Side-chain requirements of a minibinder against a Bacillota lysophospholipase

An arginine set in a loop, directly beside a proline, was the most distinctive residue of the site examined on this lysophospholipase from Bacillota. A helical minibinder of 63 residues was modelled against that site.

Target sequence: MTDYEIKVQNFRCLNAAAKKGETVFVGSSLCELFPISEMLQNVEPRIRVYNRGIGGDVTDGLLQRMEESVFALEPKKVFINIGTNDISRPGYTRARLLAQYRKILEQIKVRLPETKIYVLSYYPVNRALPGTDPAQVEAMFGARTNAELRAVNAELEALAASLGCAYIDVFDCLTDESGNLRAEYTIEGMHMYANGYAVVLERLLPYLLENI

Starting binder sequence: MDKKMMLREALGFTEEEADFILELVRQGGLSRDELKNAIRAYFKKNGVDLTEDDLKKVFALVL

This is the structural model for those sequences.
């Protein structure tokens, strides 16, 4: 079994014990690594969240696991951040990514018409951390630049609006004065420590608490 | 982060694509040009034309 298949099987096992009608987070590594259930233990009232992120995943990967990651849980709310790995793929176009994102959102709306959908902006990156090799930076980030992330974010906001989904901007709350992901928040310029996620949670909390 | 996850996140490769590259490198016995040609041919079968620049990124991550 692949790592992807193992994680999907674990979601099936977890879903058997999960409460329906709660909140689900879906995405790639930035979702999977978000320790939101631990961080919400410090929040009142209690908010039940199920994390269904898979590291390395792309929009096609999420489309293949919508049942296990979303529909089986019959969530009241879905928070989604997917597609940054699609930006890195050879042959990437913004239009192709947005078409894939639309498919995901439309499937949720058709299968779960009462579910509130919250589209997160992508997070910034930092391609200029001290001591990094330019060849390694290019290999690691590719087309994943803050300029491209902002451009896709603008189109994601419009897409969310056109489908009656909420859009939550978490980009500039994470940037330094140069517009880069704050160095103290990041491991290597892309992935974050819990202090970065604390800033994200602060922005998400009103949405997590509404209509609870 | 392991090399498989780097290939997946930095280049948007599928798990199968990443596994193919890593197994090819692990087996050894191919020159850099032979590795490049084998990787390019594998992706070409799936309709993806890797550029020289793409292959440089792969090698920066796995070698």

Every verdict on binding is a prediction from a modelled interface, with structures and outcomes alike computed rather than measured.

In the starting complex, the binder's first helix ran past the target's Gly55, Gly56 and Met140. The following loop and second helix met the target's arginine and proline, Arg89 and Pro90, along with its amino terminus, while the fourth helix lay against the target's Pro90, Glu138 and Ala139. Each design swapped binder residues in the working design, meaning the best sequence so far, and was compared with it.

(1) The swap L11M replaced a first-helix leucine that only grazed the target's Ser88, Arg89 and Pro90. The design ranked better and became the working design. Met11 made the same faint contacts, so these did not explain the gain, although an unbranched, flexible side chain may have fitted more easily beside the target loop.

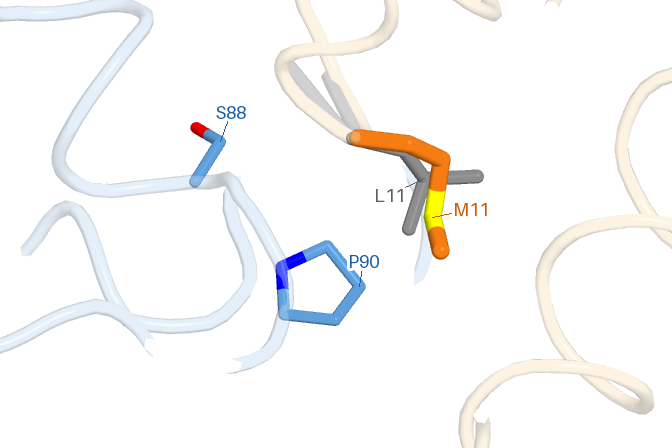
The L11M swap beside target Ser88 and Pro90, with the old side chain in gray, the new one in orange and target residues in blue. Dashes in these pictures mark polar contacts in a single prediction; only those that persist from model to model count as bonds in the text.

(2) M11I exchanged that methionine, with its light hold on the same target loop, for isoleucine. This swap was predicted to weaken binding greatly, and Met11 stayed. The variant could not be placed reliably on the target. Isoleucine is also hydrophobic, but it branches next to the backbone and may have crowded the end of the helix.

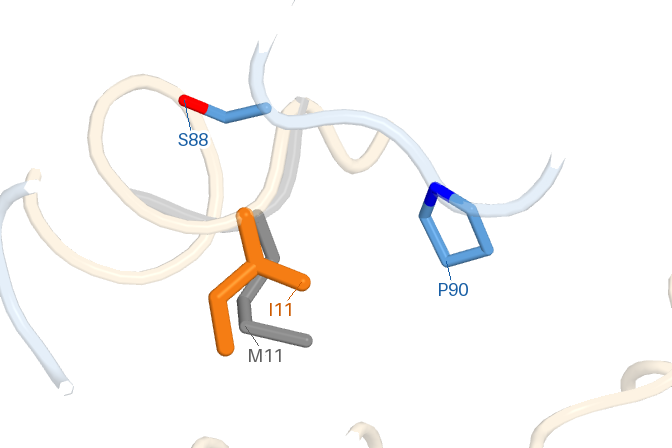
The M11I swap, shown with target Ser88 and Pro90.

(3) E17R and V48A were made together. In the binder's second helix, Glu17 had formed a salt bridge with target Arg89, while the loop residue Val48 brushed target Arg89 and Pro90. The design ranked far worse and was dropped. No dependable binding arrangement emerged. Facing one arginine with another plausibly turned attraction into repulsion, though the effects of the two swaps could not be separated.

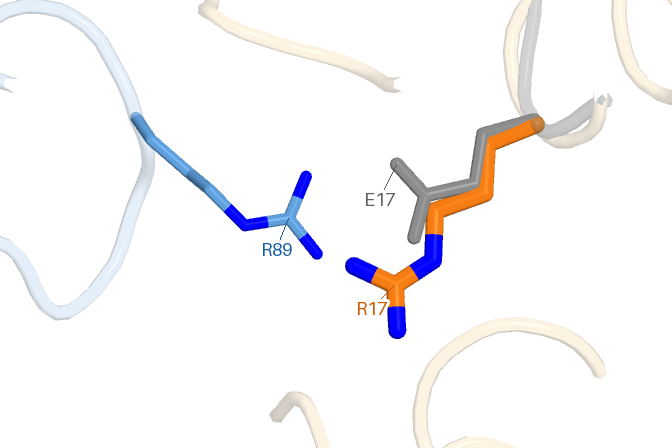
The E17R swap and target Arg89, with the variant overlaid on the earlier design's pose.

(4) V48W put tryptophan in place of the binder's loop valine, which lay at the fringe of target Arg89 and Pro90. The result was expected to be a weaker binder, so valine was retained. Trp48 rested against target Arg89 and Arg96, and binder Met11 now pressed on target Pro90. The added contacts did not explain the loss; accommodating the bulky ring may have cost more than they returned.

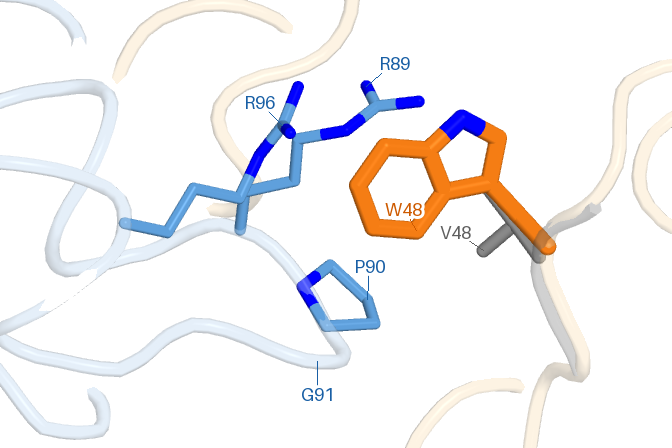
The V48W swap among target Arg89, Pro90, Gly91 and Arg96.

(5) With E17L, the binder glutamate that paired with target Arg89 was changed on its own. Predicted binding weakened sharply, and Glu17 was kept. The model gave no trustworthy placement for this variant. Leucine is of broadly similar size but cannot form a salt bridge, which suggested that the negative charge was what mattered opposite the arginine.

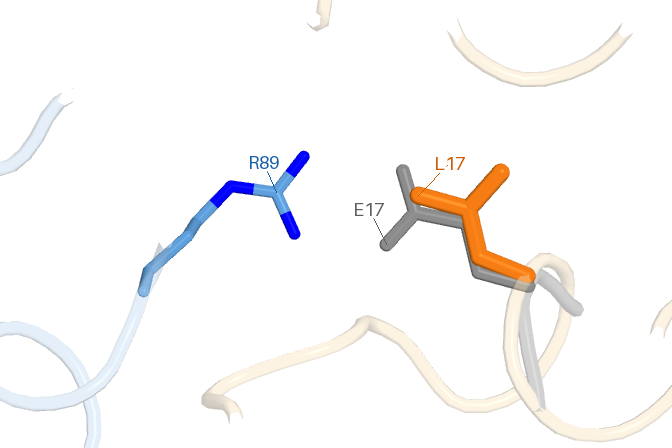
The E17L swap and target Arg89, with the variant superimposed on the earlier design's pose.

(6) E9A and M11R altered the first helix together. Binder Glu9 had hydrogen-bonded to the target's Ser29, His191 and Gly56 backbone and lain against its Gly56 and Asn85, while bonding through its own backbone to target Ser88 and Arg144. Binder Met11 had skimmed the target's Arg89 loop. The pair ranked far worse and was discarded. The complex could not be modelled with confidence. Loss of the glutamate's polar network was a likely cause, but a new positive charge near target Arg89 could also have contributed.

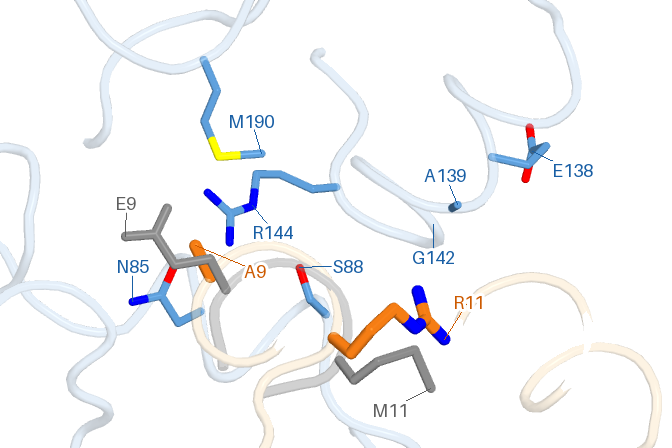
The E9A and M11R swaps with target Asn85, Ser88, Glu138, Ala139, Gly142, Arg144 and Met190.

(7) M5A shortened a first-helix methionine that lay on target Gly55. The swap was predicted to weaken binding and was not adopted. Ala5 made no lasting contact with the target. Glycine leaves its backbone open to be covered by a partner's side chain, and alanine was probably too short to reach it.

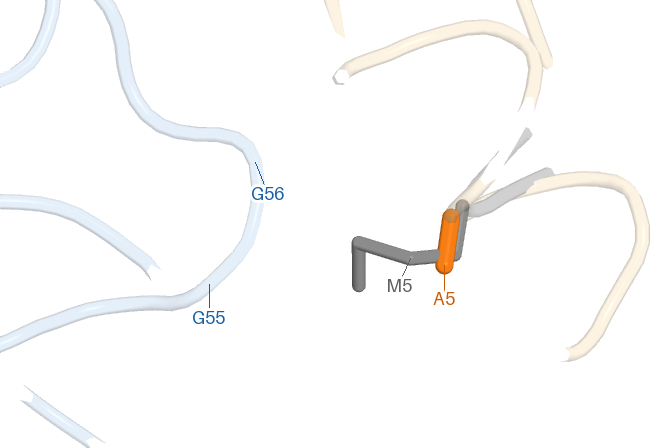
The M5A swap beside target Gly55 and Gly56.

(8) F13E introduced glutamate into the loop after the binder's first helix, where phenylalanine had rested on target Pro90. This design ranked far worse, leaving Phe13 in place. Its position on the target was uncertain. Aromatic rings stack well against proline, whereas a carboxylate prefers water and was presumably a poor partner for that nonpolar ring.

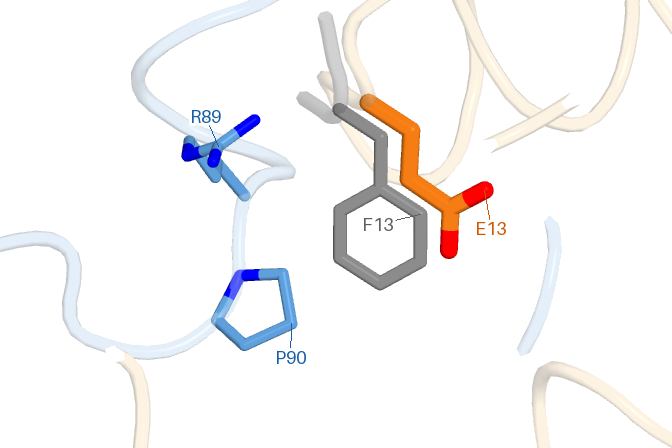
The F13E swap near target Arg89 and Pro90.

(9) In M5N, the binder methionine covering target Gly55 became asparagine. A weaker binder was expected, and the working design was unchanged. Like alanine, Asn5 held no persistent contact with the target. The two results together suggested that this position needed a long, nonpolar side chain.

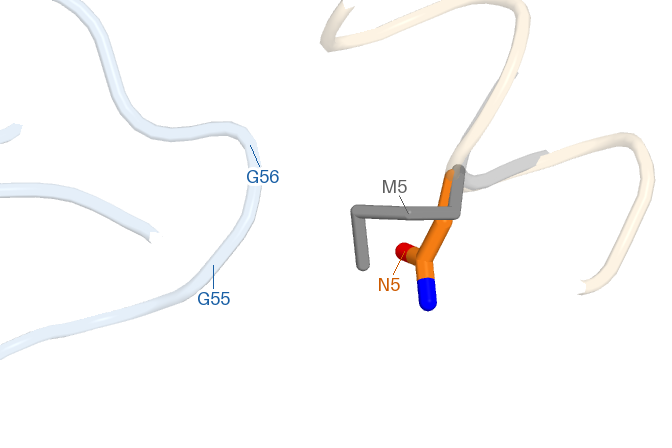
The M5N swap, shown with target Gly55 and Gly56.

(10) A10G was combined with D19N. Binder Ala10, in the first helix, had sat against target Met140, and Asp19, in the second, had scarcely reached target Thr2. The design ranked better, and both swaps entered the working design. Gly10 only brushed target Ser88, Ala139 and Met140, Asn19 stayed at the edge of target Thr2, and binder Met1 gained contact with target Met140. Removing a methyl group may have let the helix settle differently, or removing a charge may have eased repulsion near the target's acidic amino-terminal segment. Neither swap was tested alone.

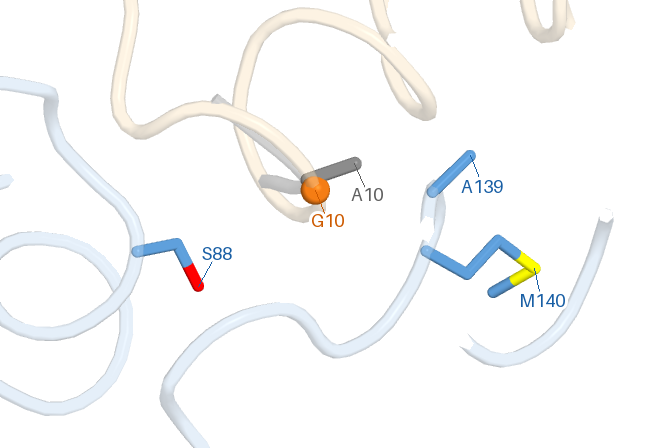
The A10G swap with target Ser88, Ala139 and Met140.

(11) M11E placed an acid where the binder's methionine lightly touched target Ser88, Arg89, Pro90 and, by now, Ala139. It was predicted to weaken binding considerably and was rejected. Glu11 grazed the same residues, so the contacts offered no explanation. It formed no salt bridge with target Arg89, and an unpaired charge may have been costly in a place suited to methionine.

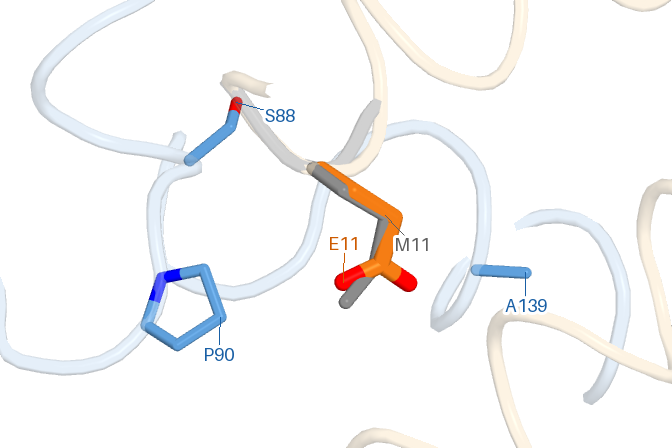
The M11E swap beside target Ser88, Pro90 and Ala139.

(12) A60V enlarged a fourth-helix alanine that just reached target Gln136 and Ala139. This swap was predicted to strengthen binding and was carried forward. Val60 fitted against Ala135, Gln136 and Ala139 on a target helix. Its extra methyl groups probably filled the shallow space left by the target's small alanine side chains.

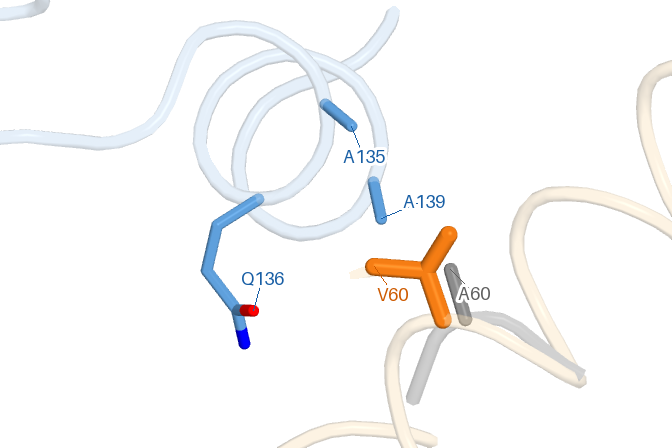
The A60V swap with target Ala135, Gln136 and Ala139.

(13) G10K and M11E put opposite charges side by side in the first helix. Binder Gly10 had made glancing contact with target Ser88, Ala139 and Met140, and binder Met11 with the target's Arg89 loop and Ala139. The design ranked far worse and was set aside. No reliable complex was obtained. Because M11E had been very damaging alone, the lysine's share was unknown, although it may have lacked room.

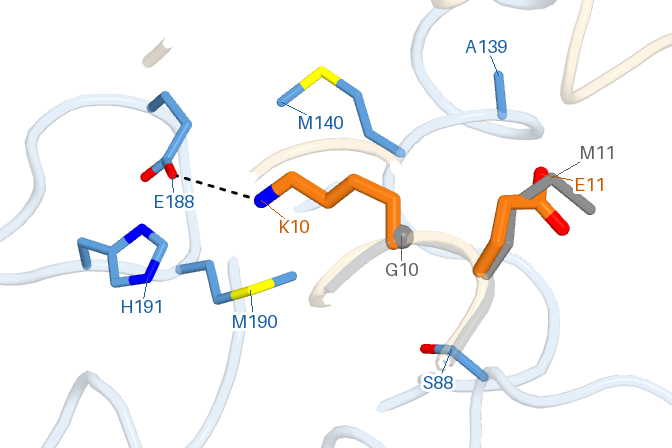
The G10K and M11E swaps with target Ser88, Ala139, Met140, Glu188, Met190 and His191.

(14) M6S and F13N replaced the binder's first-helix Met6, which leaned on target Met140, and its Phe13, which covered target Pro90. The design was expected to be a much weaker binder, and neither swap was kept. Ser6 hardly reached target Met140, and Asn13 merely brushed target Arg89. Binder Arg8 gained a salt bridge to target Asp57 and binder Met11 settled on target Pro90, while binder Val60 lost its packing against target Ala135. The new interactions apparently failed to offset the lost nonpolar contact, but this design alone could not apportion the loss.

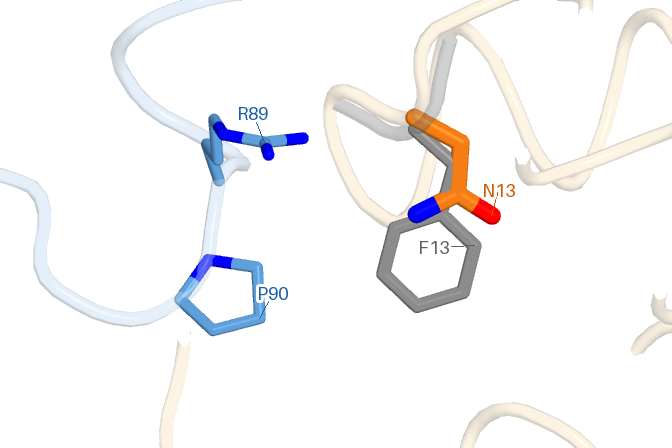
The F13N swap beside target Arg89 and Pro90.

(15) F13Q changed only the binder phenylalanine lying on target Pro90. The design ranked far worse, so the aromatic ring remained. Gln13 made slight contact with target Gly56 and Arg89 and no longer covered the proline. Salt bridges appeared from binder Arg8 to target Asp57 and from binder Lys57 to target Glu138, without rescuing the design. As glutamine is neutral, loss of the ring seemed the common problem among the polar replacements here.

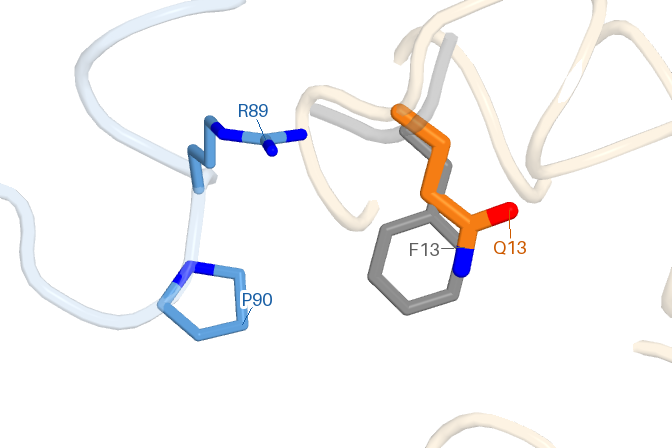
The F13Q swap, shown with target Arg89 and Pro90.

(16) D54S trimmed a fourth-helix aspartate that also lay against target Pro90. Binding was predicted to weaken, and Asp54 was retained. Ser54 kept only a marginal contact with the proline. Reduced coverage of that ring was a plausible reason, though the lost charge may have mattered too.

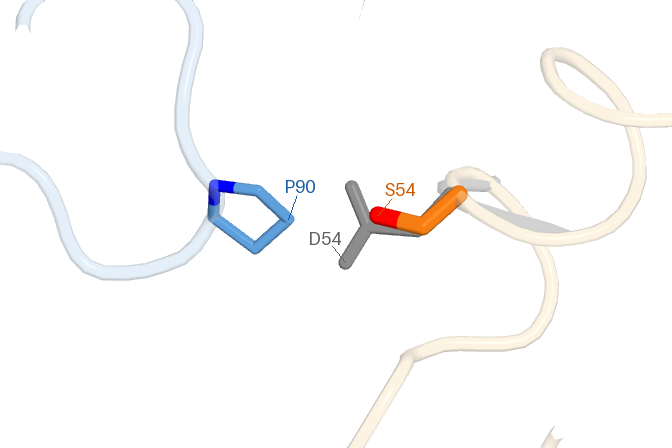
The D54S swap next to target Pro90.

(17) G12A added a methyl group to the binder's loop glycine, whose backbone hydrogen-bonded to target Arg89. The design ranked far worse and was not pursued. Ala12 preserved that bond and pressed against target Asn85 and Arg89. However, binder Met1 lost its packing on target His191, and binder Glu9 lost both its packing on target Asn85 and its backbone bond to target Ser88. The methyl group probably acted as a wedge or altered the turn, displacing the first helix.

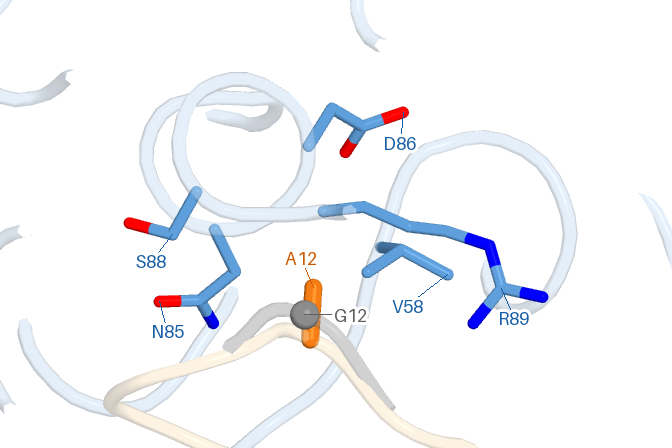
The G12A swap among target Val58, Asn85, Asp86, Ser88 and Arg89.

(18) M6S was made alone, replacing the binder methionine that rested on target Met140. The design ranked about the same, and the working design kept Met6. Ser6 retained only a trace of the contact, which therefore seemed dispensable, perhaps because binder Met1 and Leu61 also covered target Met140. This pointed to F13N as the main source of the loss in design 14.

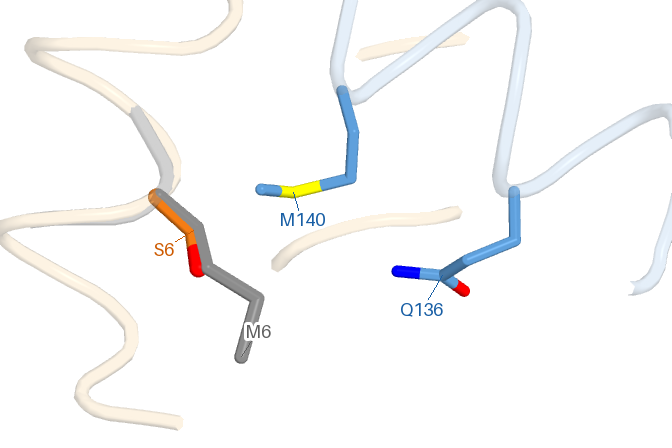
The M6S swap with target Gln136 and Met140.

The best design overall was design 12, which carried A10G, L11M, D19N and A60V. It ranked far better than the starting binder, and its interface was predicted with confidence.

Final binder sequence: MDKKMMLREGMGFTEEEANFILELVRQGGLSRDELKNAIRAYFKKNGVDLTEDDLKKVFVLVL

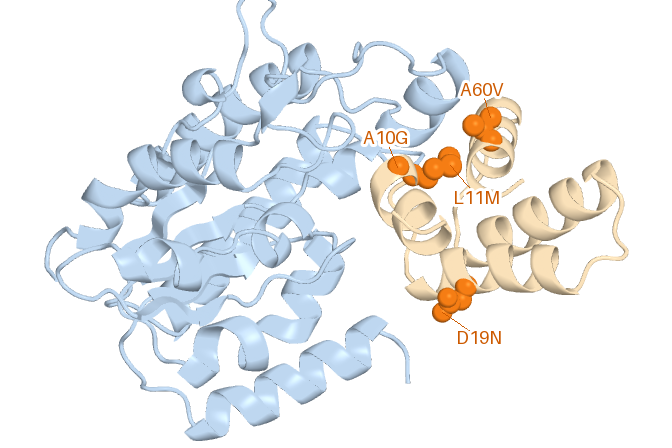
The whole final complex, with the target in pale blue, the binder in pale orange and the side chains that differ from the start as orange spheres.

The predictions favored a binder that met the target's Arg89 and Pro90 with matching chemistry: glutamate at binder position 17 for the arginine, and an aromatic ring at position 13, supported by Asp54, for the proline. In and just after the binder's first helix, they favored a long nonpolar Met5 over target Gly55, a flexible, uncharged Met11 and a glycine at position 12. Binder Glu9 appeared to anchor a polar network with target Ser29, Gly56 and His191, although it was never changed alone, and binder Gly10 and Asn19 were supported only as a pair. A compact hydrophobic valine at binder position 60 suited the target helix around Ala135 and Ala139, whereas binder position 6 tolerated serine.

The predictions disfavored polar replacements at binder position 13, loss of the acid at 17, isoleucine or glutamate at 11, and shorter side chains at 5 and 54. They also disfavored alanine at 12 and tryptophan at 48, where the larger residue made new contacts with the target and the design still ranked worse.